The target was a NUDIX hydrolase from Actinomycetes, possibly one domain of the full protein. The site combined a loop near its N-terminus, several neighbouring loops and strands, and a helix rich in glutamate.

Target sequence: MEGQQWSHGTVGAQIIILTPAGEVLLQLRDNNPLIAFPGTWCIPGGHLEPGEEPRDCVIRELQEEMQLLVAPSDVKHLFSRQRTYGFEHTFWIRRDVDVGQIRLTEGQAVELHSRPSLWGLTLGYEDHEVLREFFRDLDTGGLP

The starting binder, a 79-residue minibinder: DVKKYSDYDEESLIKVLKIAAKKQGITLDELLKQMEEYGVKRIFFDYKKTKNKLYVFAIDKDNVVYNIGSYELTKEELQ

Here is the predicted structure of the unmutated complex.
Amino acid sequence: MEGQQWSHGTVGAQIIILTPAGEVLLQLRDNNPLIAFPGTWCIPGGHLEPGEEPRDCVIRELQEEMQLLVAPSDVKHLFSRQRTYGFEHTFWIRRDVDVGQIRLTEGQAVELHSRPSLWGLTLGYEDHEVLREFFRDLDTGGLP
Amino acid sequence: DVKKYSDYDEESLIKVLKIAAKKQGITLDELLKQMEEYGVKRIFFDYKKTKNKLYVFAIDKDNVVYNIGSYELTKEELQ
């Protein structure tokens, strides 16, 4: 019997949600030991299903985890790159968010954070570097 | 010696690898042998409770990502 071959894959996709006030939406991960980066704040997202495009993944994950709907045409691709834990696709969207109306089914909490509050957080997924680059591009007019 | 595959809790990694092996119908030793044959340097796993799915990926020495599998877990496996 020949051995099983693994398929190539992508770990996931994430989406930076920037409000008009310049805040970003972050999600606090559960402390479950089966969860990656447990108990850290992260940019919302998830893992691709078979045959799923990364843009569709982040839209689906926002609906599933938060019941937050976004129009596909508003979702902009930022970059896709290798991280130490795997390959990740990063998107962003400008929109308002009412945290009090989010119905969260994954993680412990969601919060809007301004830039000064971001750098005091423990972030998973190497998201400090992602957010640092995002805001640098925002400040210089380099966002897609 | 599975600690080399993850910076996180060794007990959790062993549990995840045992689950993955069981779901594939092989032993843990057989899975570990596959990981060596693929040149795996890191395992990444993540459980999503909304869909009751455990995702397991392997990353080799050239940073190529492989999907080992995604598995619905039993209540016993979640304990």

Every structure here, and every conclusion about binding, came from computation rather than measurement. A script chose each step's mutations and applied them to the best design so far, the reference. Mutations always refer to the binder, while three-letter residue names refer to the target unless marked as the binder's.

We begin with Y8T/Q34L/Y55A/I68L. The binder's Tyr8 grazed Phe37, its Gln34 and Ile68 rested on Trp6, and its Tyr55 lay against His47 and hydrogen-bonded to Glu49. With these mutations, predicted binding got far worse. No reliable pose emerged, so removing the ring at 55 was only one suspect.

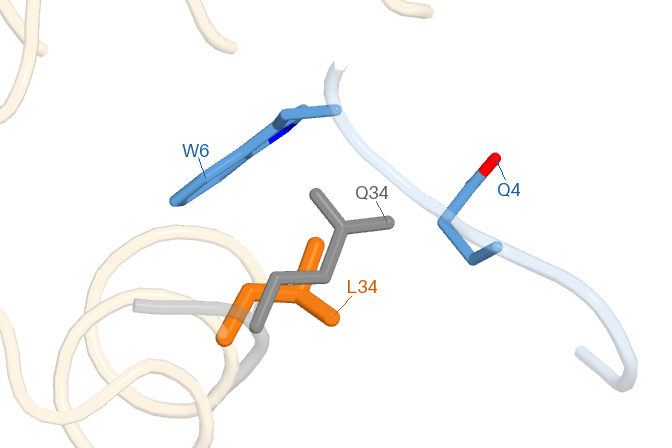
Q34L near target Gln4 and Trp6, with the old side chain gray, the new one orange and target residues blue. These views use one predicted model apiece and draw its polar contacts as dashes; a bond that most other predictions lack is treated as absent in the text.

In R42L/K48L/Y55F/N67D, position 55 changed again. The binder's Arg42 had hydrogen-bonded to the Thr84 backbone, and its Asn67 paired backbones with Ser7. Its Lys48 reached the Gly45 backbone, lay along His47 and Glu106, and formed a salt bridge with Glu65. Against the reference, the variant was predicted to bind far more weakly. It could not be placed confidently, perhaps because leucine replaces none of those charged side chains' polar bonds.

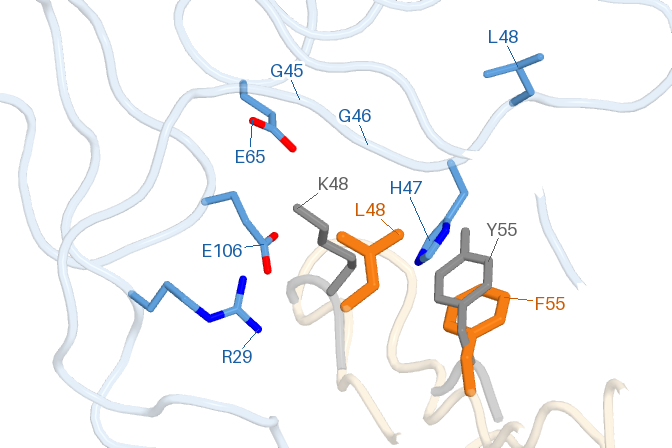
K48L and Y55F with target Arg29, Gly45, His47, Glu65 and Glu106.

F44I/K48Q/Y55E/V65T revisited 48 and 55. It also replaced the binder's Phe44, nestled among Val11, Ala36, Phe37 and Tyr85, and its Val65, which paired backbones with Gly9. The reference remained by far the better predicted binder. Again there was no trustworthy pose. Removing a positive charge and adding a negative one beside target glutamates may have contributed.

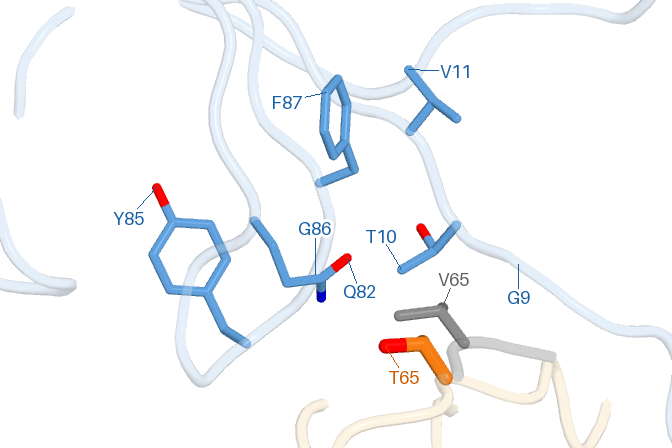
V65T with target Gly9, Gln82, Gly86 and Phe87.

Y66G removed a ring that lay against Trp6 and His8. Predicted binding got worse. Glycine hardly reached Trp6, and the binder's Gln34 and Tyr38 also lost interactions with it, suggesting that the ring helped organize the cluster around this tryptophan.

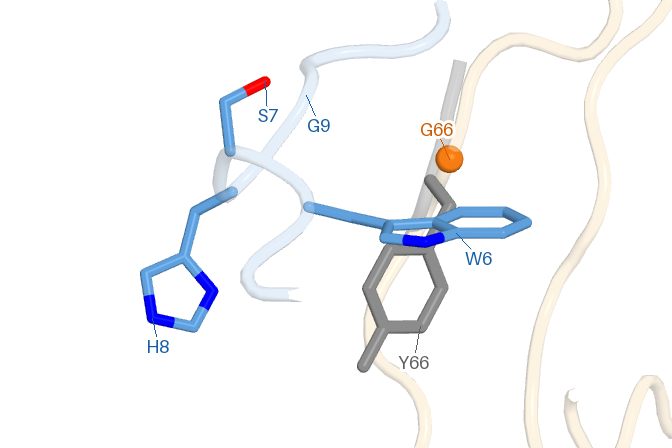
Y66G with target Trp6, Ser7, His8 and Gly9.

K51R changed a loop lysine that leaned on Glu64. So, this variant versus the reference: it was predicted to bind tighter, and it became the reference. Arginine formed salt bridges with Glu49 and Glu64 and lay against Glu49 and Arg60. Its long, flat-ended side chain probably fitted this acidic patch well enough to offset the like charge of Arg60.

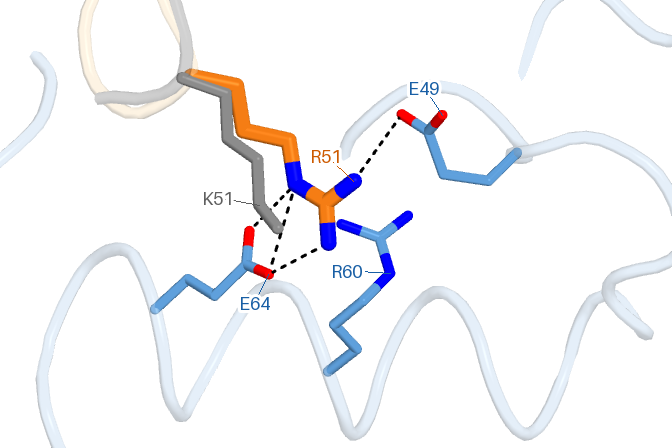
K51R with target Glu49, Arg60 and Glu64.

F44E/R51Q/Y55F/F57Y altered that arginine, the binder's Phe44 in its hydrophobic niche, its Tyr55 at His47 and Glu49, and its Phe57 against Val11 and His47. The reference was predicted to outperform the variant by a wide margin. Glutamate at 44 touched only Tyr85, glutamine at 51 traded salt bridges for a hydrogen bond, and 55 lost its bond to Glu49. These losses apparently outweighed new hydrogen bonds from 57 to His47 and the Val11 backbone.

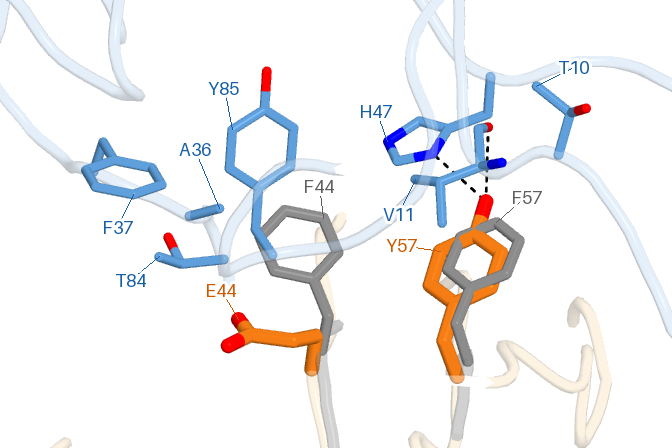
F44E and F57Y with target Val11, Ala36, Phe37, His47 and Tyr85.

F57V, on its own, shrank the side chain lying on Val11 and His47. Modelled binding got worse. Valine touched Thr10 instead, and the binder's Arg42 and Phe44 lost contacts too. A large ring was probably needed to fill this space.

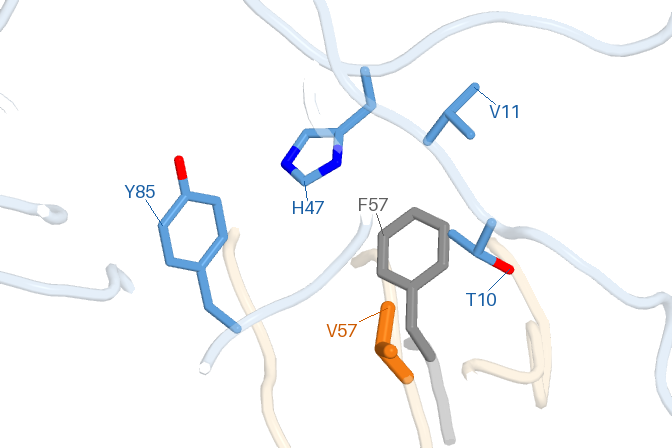
F57V with target Thr10, Val11, His47 and Tyr85.

Q24N shortened a first-helix glutamine that just brushed Trp6. Variant and reference were predicted to bind about equally, so the reference stayed. Asparagine hydrogen-bonded to Gln4 while the binder's Val40 left Trp6, possibly an even trade.

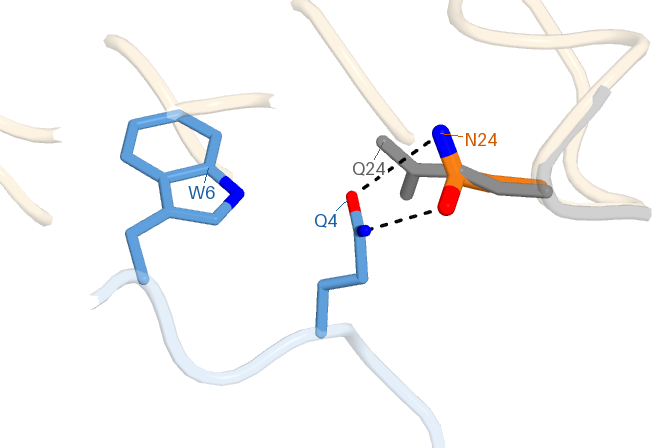
Q24N with target Gln4 and Trp6.

V64I enlarged a third-strand residue in slight contact with His8. The variant roughly matched the reference in the prediction and was not kept. Isoleucine still only skimmed His8, so the extra carbon seemed to add little.

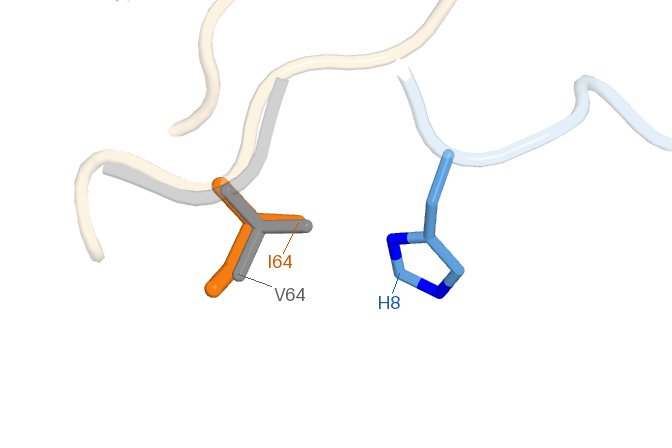
V64I with target His8.

Y8Q replaced a loop tyrosine that now grazed Ala36. When it came to this mutation, predicted binding got better, and it was carried forward. Glutamine only brushed Ile35 and Ala36, although the binder's Asp9 now met Pro33. The contacts did not clearly explain the gain.

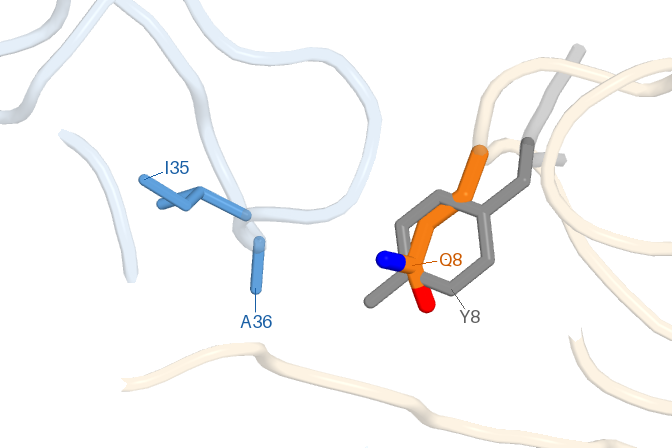
Y8Q with target Ile35 and Ala36.

Next came Y38K/F45Y/R51K/I68L. The binder's Tyr38 and Ile68 touched Trp6, the tyrosine also bonding to its backbone. Its Phe45 rested on Leu34, and its Arg51 bridged Glu49 and Glu64. The variant was predicted to bind more weakly than the reference. Position 38 lost its hydrogen bond, and lysine at 51 kept the salt bridges but not the packing. That fitted a preference for arginine's shape, though no mutation could be singled out.

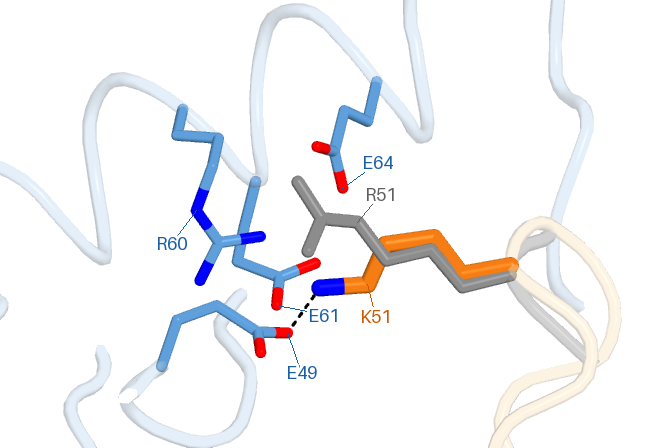
R51K with target Glu49, Arg60, Glu61 and Glu64.

Q8R/Q34E/Y38K/N63G changed the binder's Gln8 near Ile35 and Ala36, its Gln34 and Tyr38 on Trp6, and its Asn63 on Gln82. The reference was about matched as a predicted binder, and stayed. Arginine hydrogen-bonded to the Pro33 and Ile35 backbones and glycine to Gln82, perhaps balancing hydrogen bonds lost at 34 and 38. Lysine at 38 was evidently tolerable in this company.

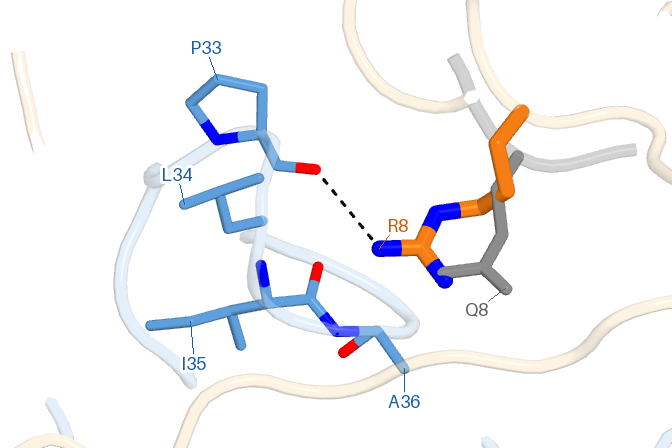
Q8R with target Pro33, Leu34, Ile35 and Ala36.

In D46V/Y47M/V65Q/N67V, the binder's Asp46 had formed a salt bridge with Arg29 and hydrogen bonds with His47 and the Ala36 backbone. Its Tyr47, Val65 and Asn67 paired backbones with Leu34, Gly9 and Ser7, respectively. Predicted binding got far worse, and no convincing pose was found. Valine cannot reproduce the aspartate's polar network, a plausible cause that this step did not isolate.

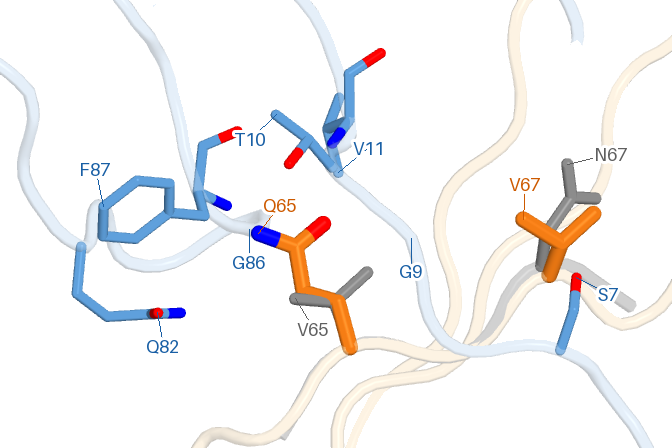
V65Q and N67V, laid onto the earlier design's pose, with target Ser7, Gly9, Gln82 and Gly86.

F44M/Y47W/F57W/V64I changed the binder's Phe44 in the niche by Phe37 and Tyr85, its Tyr47 on Leu34, its Phe57 on Val11 and His47, and its Val64 near His8. This variant was predicted to bind tighter and became the reference. Tryptophan at 57 kept the packing and hydrogen-bonded to the Tyr85 backbone, while methionine retained Phe37 and Tyr85. Tryptophan at 47 held Leu34, isoleucine settled on His8, and the binder's Phe45 gained a backbone bond with Ala36. A flexible methionine may have accommodated the larger ring at 57, but the credit belonged to the set.

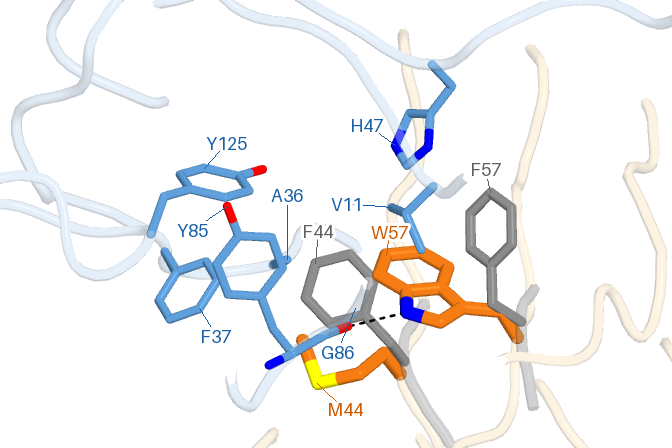
F44M and F57W with target Val11, Phe37, His47 and Tyr85.

I64M replaced the isoleucine resting on His8. The variant about equalled the reference in the prediction and was set aside. Methionine scarcely touched His8, suggesting again that this contact mattered little.

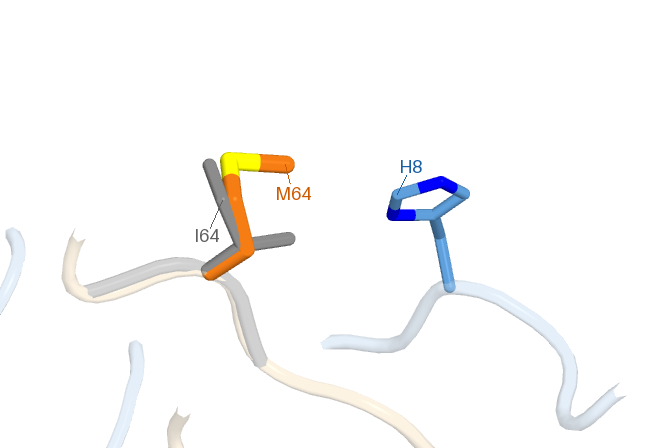
I64M with target His8.

A58M extended an alanine that barely reached Trp6. Predicted binding stayed about where it was, as did the reference. Methionine met Trp6 while the binder's Val40 lost it, so one contact probably just replaced another.

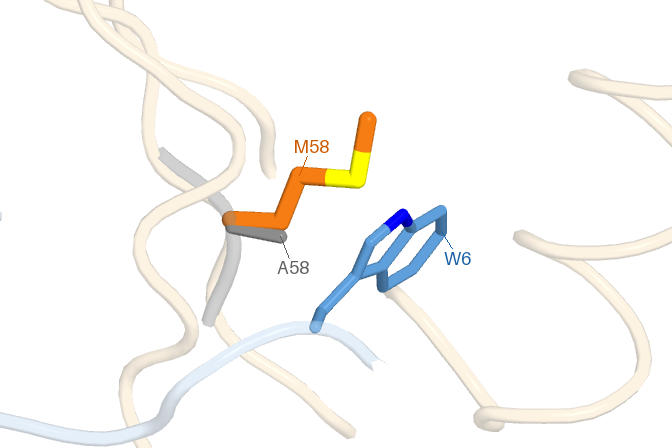
A58M with target Trp6.

N63S shortened an asparagine that touched Gln82 and bonded to it through its own backbone. Variant and reference were expected to bind about the same, and the reference stood. Serine kept the contact without the hydrogen bond, which therefore seemed dispensable.

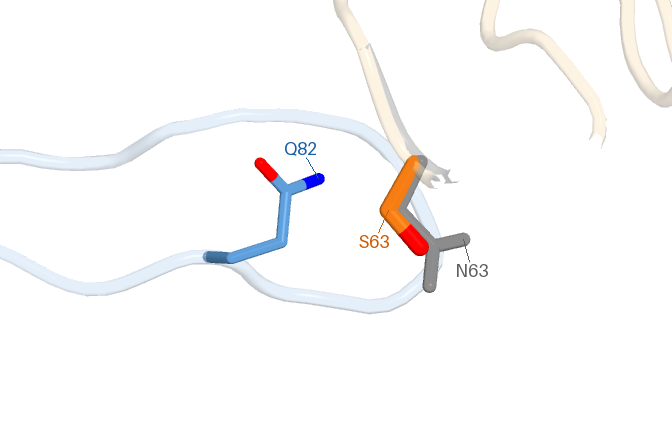
N63S with target Gln82.

The best design overall carried Y8Q/F44M/Y47W/K51R/F57W/V64I. It was predicted to bind far better than the start, with a confidently modelled interface.

Its sequence: DVKKYSDQDEESLIKVLKIAAKKQGITLDELLKQMEEYGVKRIMFDWKKTRNKLYVWAIDKDNIVYNIGSYELTKEELQ

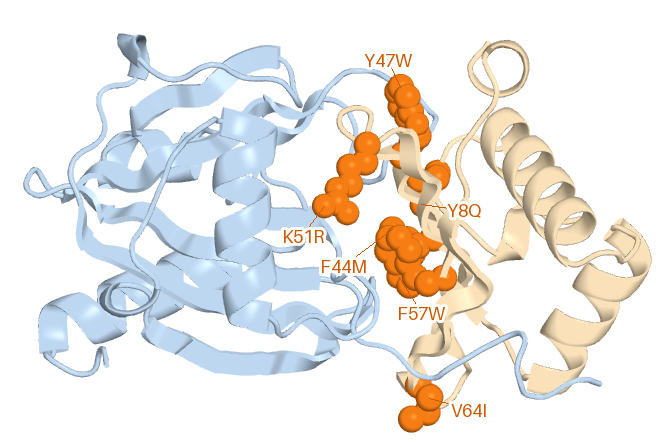
The final complex, with the target pale blue, the binder pale orange and side chains that differ from the start as orange spheres.

So what did this target want? The predictions favored a binder that paired its backbone with two target loops, through positions 45 and 47 at Ala36 and Leu34, and through 65 and 67 at Gly9 and Ser7. They favored large rings at 57, against Val11 and His47, and at 66, against Trp6 and His8, along with phenylalanine or methionine at 44 and an aromatic residue at 47.

On the charged side, they favored arginine at 51, between Glu49 and Glu64. The best design also kept its Asp46 against Arg29, its Lys48 against Glu61 and Glu65, and its Tyr55 bonded to Glu49. Every variant altering one of those three fared far worse, though always with other mutations alongside. Glutamine was preferred to tyrosine at 8, while the single mutations at 24, 58, 63 and 64 made little difference. The predictions argued against shrinking the rings at 57 and 66 and, less directly, against placing a charge in the hydrophobic niche at 44 or stripping the charges that faced the target's glutamates and Arg29.